Fitting a nanobody to the helices of a GbsR/MarR family regulator

A binder that covers a hydrophobic surface must match its shape while accommodating the charged groups around it. This site, on a GbsR/MarR family transcriptional regulator from Devosiaceae, posed that problem: its largely helical surface mixed methionine, valine and aromatic side chains with glutamate, arginine and lysine. All structures and binding outcomes described here were computed, not measured.

Target sequence: MNDAADKFIEKMGLVSQGEGGPRIAGRIFGLMIVEGRAFSLQEIAERLEISKASASTNARLLANRGVLRLTSRKGVRQDFYELVPDPYRQMIQTVSEGMASIATEIAEAEADFPEDESGAKTRVRELVAFYRETADVFAAWAAKSQPGSKPR

Starting nanobody sequence: QVQLQESGGGLVQAGGSLRLSCAASGSLSSLYLMGWYRQAPGKEREFVAGILSTGTILYADSVKGRFTISRDNAKNTVYLQMNSLKPEDTAVYYCAVLDFPRFGPFAQGVGIRAYWGQGTQVTVSS

Residues are numbered sequentially along each chain, without an antibody numbering scheme. In the starting model, the binder's CDR3 loop placed F103 against target M91, V95, F138 and W141, and F106 among target M12, V15, S16, E19, A25, G26, F29 and L62. Its backbone hydrogen-bonded to target E19 and R65. CDR1 and CDR2 met target W141, while framework residues E44 and R45 formed salt bridges with target R132 and E133. This design was the first lead, and each candidate was made from and compared with the current lead.

The mutations F100->L/A107->Y/V110->Y seemed to diminish predicted affinity. Binder F100 had touched target F138, A107 had bonded through its backbone to target R65, and V110 had rested on target V95 and M99. The candidate could not be docked reliably. Two bulky tyrosines may have crowded the loop, although no mutation was tested alone.

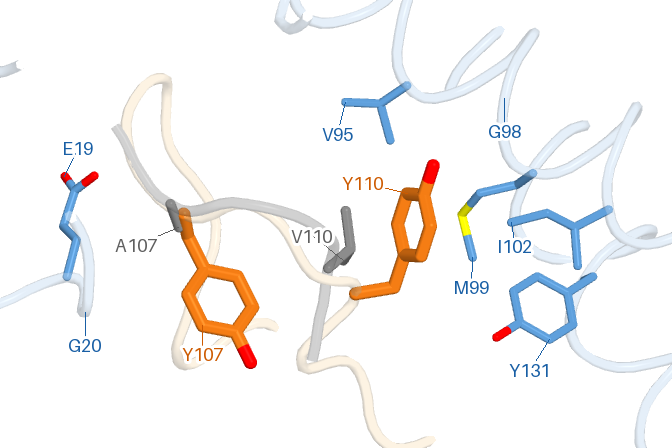
Binder V110->Y and A107->Y near target E19, V95 and M99, with old side chains gray, new ones orange and target residues blue. In every panel, a dashed line is a polar contact in that particular model; the text follows the consensus of the predictions, so the two can differ.

The L31->Y/F106->Y candidate was computed to be a strongly affinity-reducing change. Binder L31 had lain against target W141, and F106 had occupied the largely nonpolar pocket around target F29 and L62. No dependable complex emerged. Tyrosine adds only a hydroxyl to phenylalanine, but burying that group without a hydrogen-bond partner could have been costly.

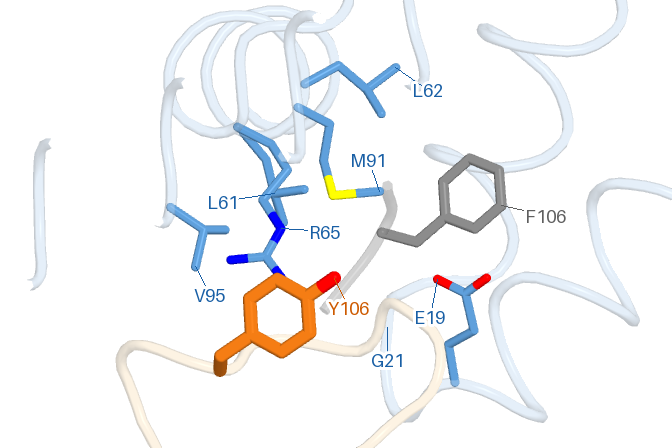
Binder F106->Y, overlaid on the earlier pose, near target E19, L62 and R65.

Set against the current lead, L58->D/G104->S was a weaker predicted binder. Binder L58 had covered target A140, W141 and K144, and the backbone of G104 had bonded to target R65. The new placement was uncertain. Aspartate would cover a tryptophan poorly, even with a lysine nearby, and serine might have restricted a turn that glycine allowed.

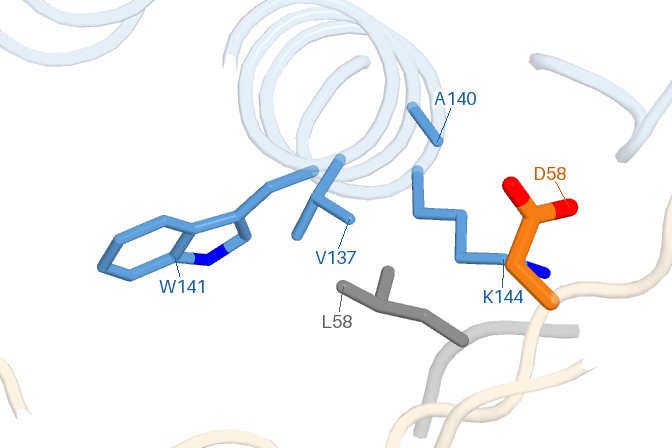
Binder L58->D beside target V137, A140, W141 and K144.

With F103->M/I112->M, predicted binding deteriorated sharply. Binder F103 had spanned target helices from M91 to W141, while I112 had touched target M99 and F130. The model settled on no convincing arrangement. Both replacements were hydrophobic, which suggested that a flat ring or a branched chain supplied a shape that flexible methionine lacked.

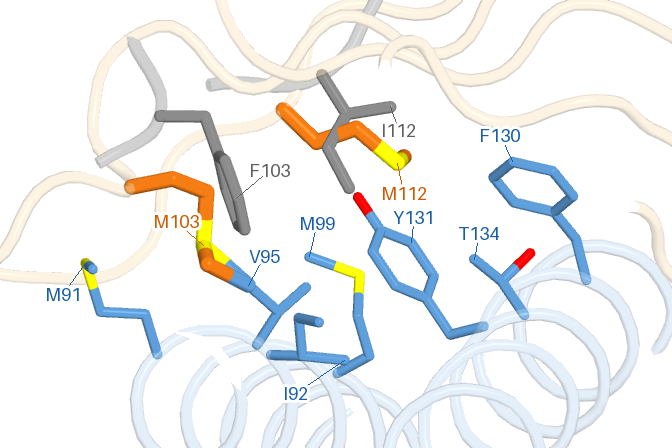
Binder F103->M and I112->M among target M91, V95, M99 and F130.

The modelled hold of I57->E/P105->L on the target was firmer. Binder position 57, in CDR2, only grazed target K144 before and after. At position 105, proline had touched target V67 and Y88. Leucine kept these, added target F29, P87 and M91, and made backbone hydrogen bonds to target E19 and R65. It probably accounted for the gain, since leucine reaches farther and has the backbone NH that proline lacks. Both mutations passed into the new lead.

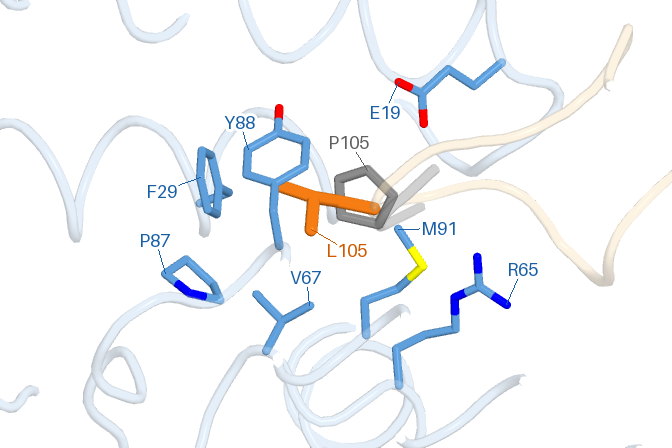
Binder P105->L among target E19, F29, R65, Y88 and M91.

Next, F100->L/Q108->D/G109->P modified the binder, and its predicted affinity rose. Binder L100 retained the contact with target F138. D108 made a salt bridge to target R65, where Q108 had touched target L61, and P109 lay on target V95, where glycine had merely brushed R65. Elsewhere, binder W116 gained target E133, while L31, L105 and V110 lost target W141, V67 and V95, respectively. Charge pairing and a stiffer loop plausibly outweighed those losses. This candidate became the current lead, showing that L100, also present in the first candidate, could be accommodated.

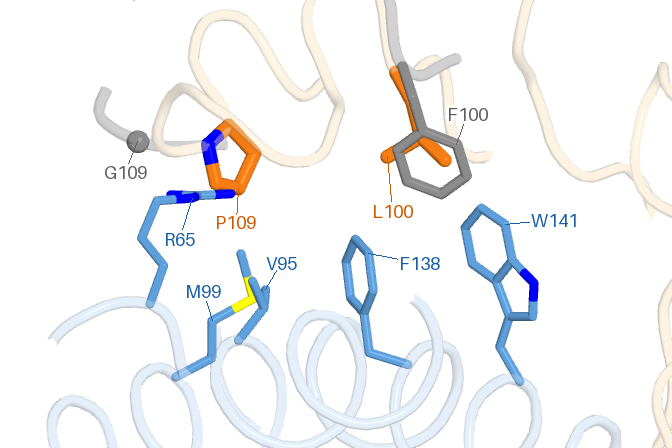
Binder F100->L and G109->P near target V95, M99 and F138.

The pair L33->W/F103->D appeared to cut predicted affinity severely. Binder L33, in CDR1, had rested on target V137, and F103 on target M91, I92, F138 and W141. No reliable binding geometry was found. Aspartate would put a charge among nonpolar groups, and tryptophan may have been too large at position 33.

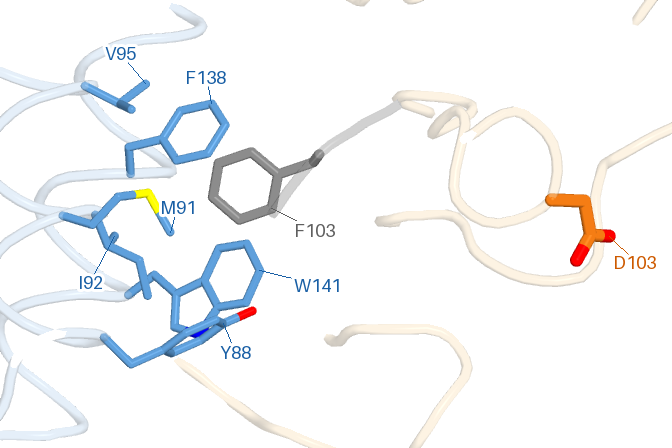
Binder F103->D, overlaid on the earlier pose, among target M91, I92, F138 and W141.

In the modelled complex, R102->K/L105->W reduced affinity greatly. Binder R102 had only skimmed target E19 and G20, whereas L105 had fitted against target F29, Y88 and M91. The candidate's position could not be established. Since lysine preserved the charge at a peripheral position, the broad, rigid tryptophan was the likelier cause.

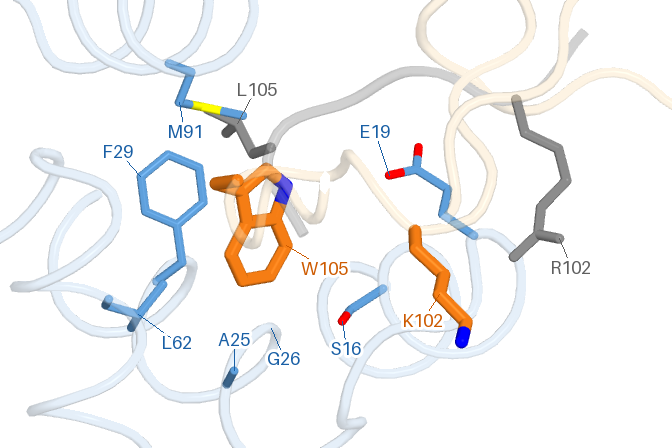
Binder L105->W and R102->K near target E19, F29, L62 and M91.

Compared with the current lead, L33->R/T56->I was expected to bind far more weakly. Binder L33 had contacted target V137, and T56 had contacted target K144. Docking was inconclusive. A long, charged arginine would suit a valine neighbor poorly, although the loss of the threonine hydroxyl might also have mattered.

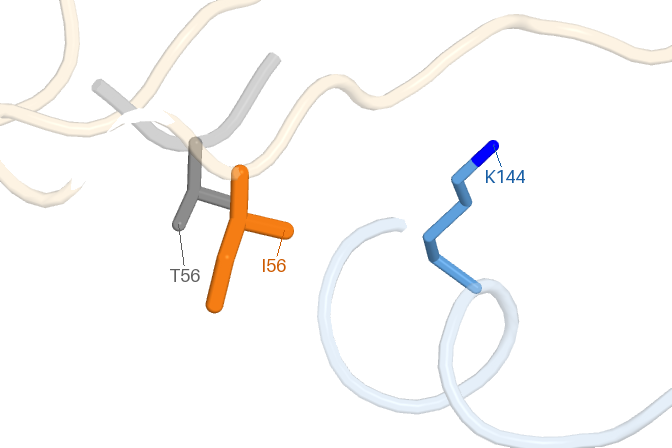
Binder T56->I beside target K144.

For L31->Y/L105->R/F106->Y, computed binding worsened greatly. The nanobody shifted, and its Y31 lay on target Y88, M91 and W141, where leucine had just grazed W141. However, binder R105 and Y106 lost the packing around target F29 and their backbone hydrogen bonds, and binder E44 lost its salt bridge to target R132. New CDR1 contacts apparently could not compensate for dislodging the CDR3 tip.

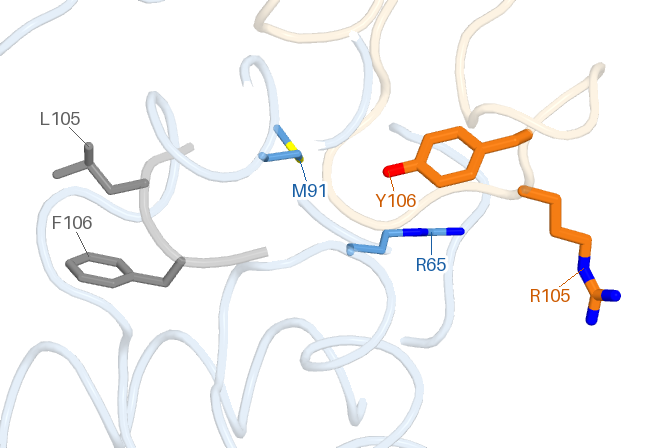
Binder F106->Y and L105->R near target R65 and M91, with the old binder overlaid on the new pose.

The L105->M/A114->I candidate had a tighter predicted grip on the target. Binder M105 kept the leucine's packing and backbone bonds and also reached target V67 and P87. I114 settled on target F130, which alanine had scarcely reached. Binder L31, F47 and L98 also picked up target W141, D136 and T134, respectively. Either mutation could have helped by filling nonpolar space, and both were carried forward in the new lead.

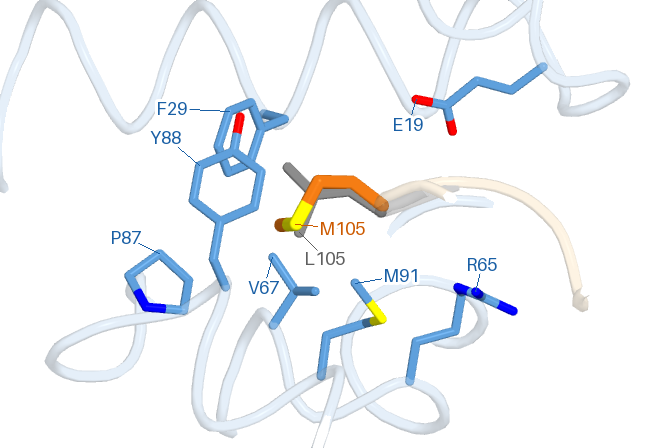
Binder L105->M among target F29, V67, P87, Y88 and M91.

After T54->A/Y59->N/F103->D, predicted affinity fell steeply. Binder position 54 had no consistent contact either way, and position 59 lost a faint one with target A140. D103 only brushed target V15, Y88 and M91, giving up the ring's packing on target M91, F138 and W141. The nanobody moved, breaking the salt bridge from its R45 to target E133. Loss of the aromatic anchor was the most plausible explanation.

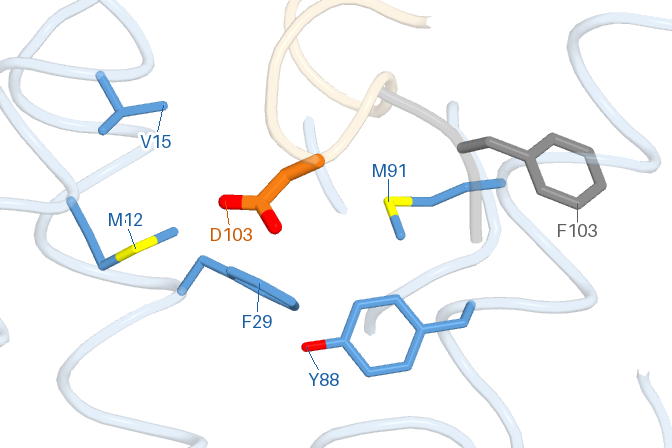
Binder F103->D near target V15, Y88 and M91, with the old binder overlaid on the new pose.

The combination F103->V/G104->R/F106->T seemed to diminish modelled affinity drastically. It replaced both binder rings, which had lain on target W141 and F29, and the glycine whose backbone bonded to target R65. No credible complex resulted. Small branched side chains would probably leave both pockets underfilled, and arginine might repel target R65.

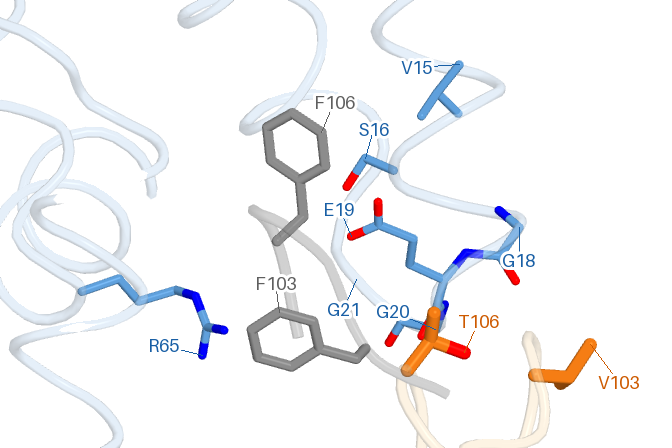
Binder F106->T and F103->V, overlaid on the earlier pose, near target V15, S16, E19 and R65.

According to the prediction, L33->I/L98->S/A107->W lowered affinity substantially. Binder I33 packed against target V137 and F138, improving on the leucine's faint contact, but S98 lost target T134 and V137. W107 reached target V95 and M99 while giving up the backbone bond to target R65. The nanobody shifted, and its F47 left target D136 and A140. Added packing apparently came at the expense of the overall fit.

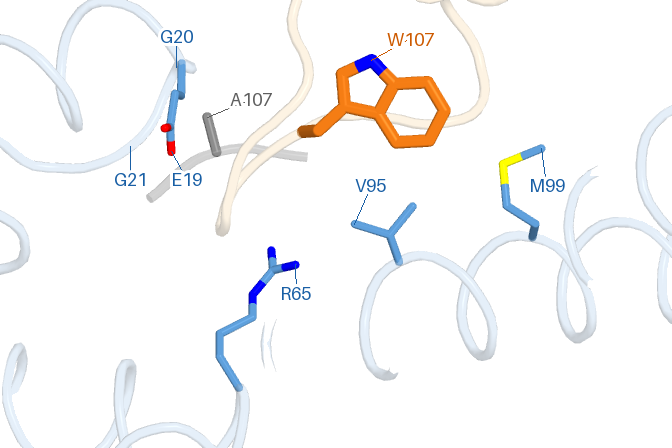
Binder A107->W near target E19, R65, V95 and M99.

Against the current lead, T56->A/M105->R was a much weaker predicted binder. Binder A56 still touched target K144, as threonine had. R105 lay on target G20 in a displaced complex, abandoning the methionine's contacts around target F29 and Y88 and its backbone bonds to target E19 and R65. As with the earlier arginine here, the nonpolar pocket seemed to exclude the charge.

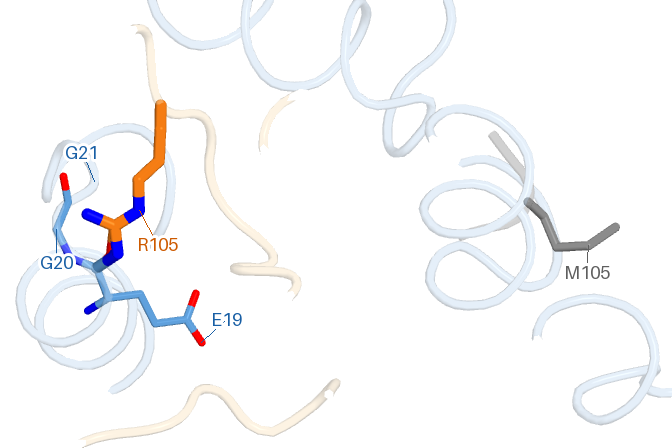
Binder M105->R near target E19, G20 and G21, with the old binder overlaid on the new pose.

The best design overall therefore carried I57->E/F100->L/P105->M/Q108->D/G109->P/A114->I. It was predicted to bind far better than the starting nanobody, with a confidently modelled interface.

Final nanobody sequence: QVQLQESGGGLVQAGGSLRLSCAASGSLSSLYLMGWYRQAPGKEREFVAGILSTGTELYADSVKGRFTISRDNAKNTVYLQMNSLKPEDTAVYYCAVLDLPRFGMFADPVGIRIYWGQGTQVTVSS

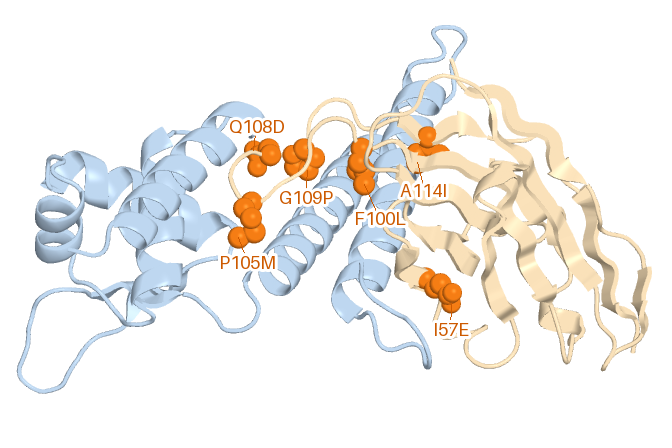
The final complex, with the target pale blue, the binder pale orange and side chains that differ from the start as orange spheres.

For this target, the predictions favored a CDR3 anchored by phenylalanine at binder position 103, against target M91, F138 and W141, and at 106, against target F29 and L62. Binder position 105 suited a flexible nonpolar side chain, methionine or leucine. Small residues at 104 and 107 accompanied backbone bonds to target R65, which also paired with binder D108. Binder L98, L100, P109, I112 and I114 covered the nonpolar helical surface, L58 lay on target W141, and framework E44 and R45 matched target R132 and E133.

The predictions disfavored replacing either phenylalanine anchor, placing arginine or tryptophan at binder position 105 or 33, putting large rings at 107, and making L58 or L98 polar. Because mutations were always tested together, these individual preferences remained inferences.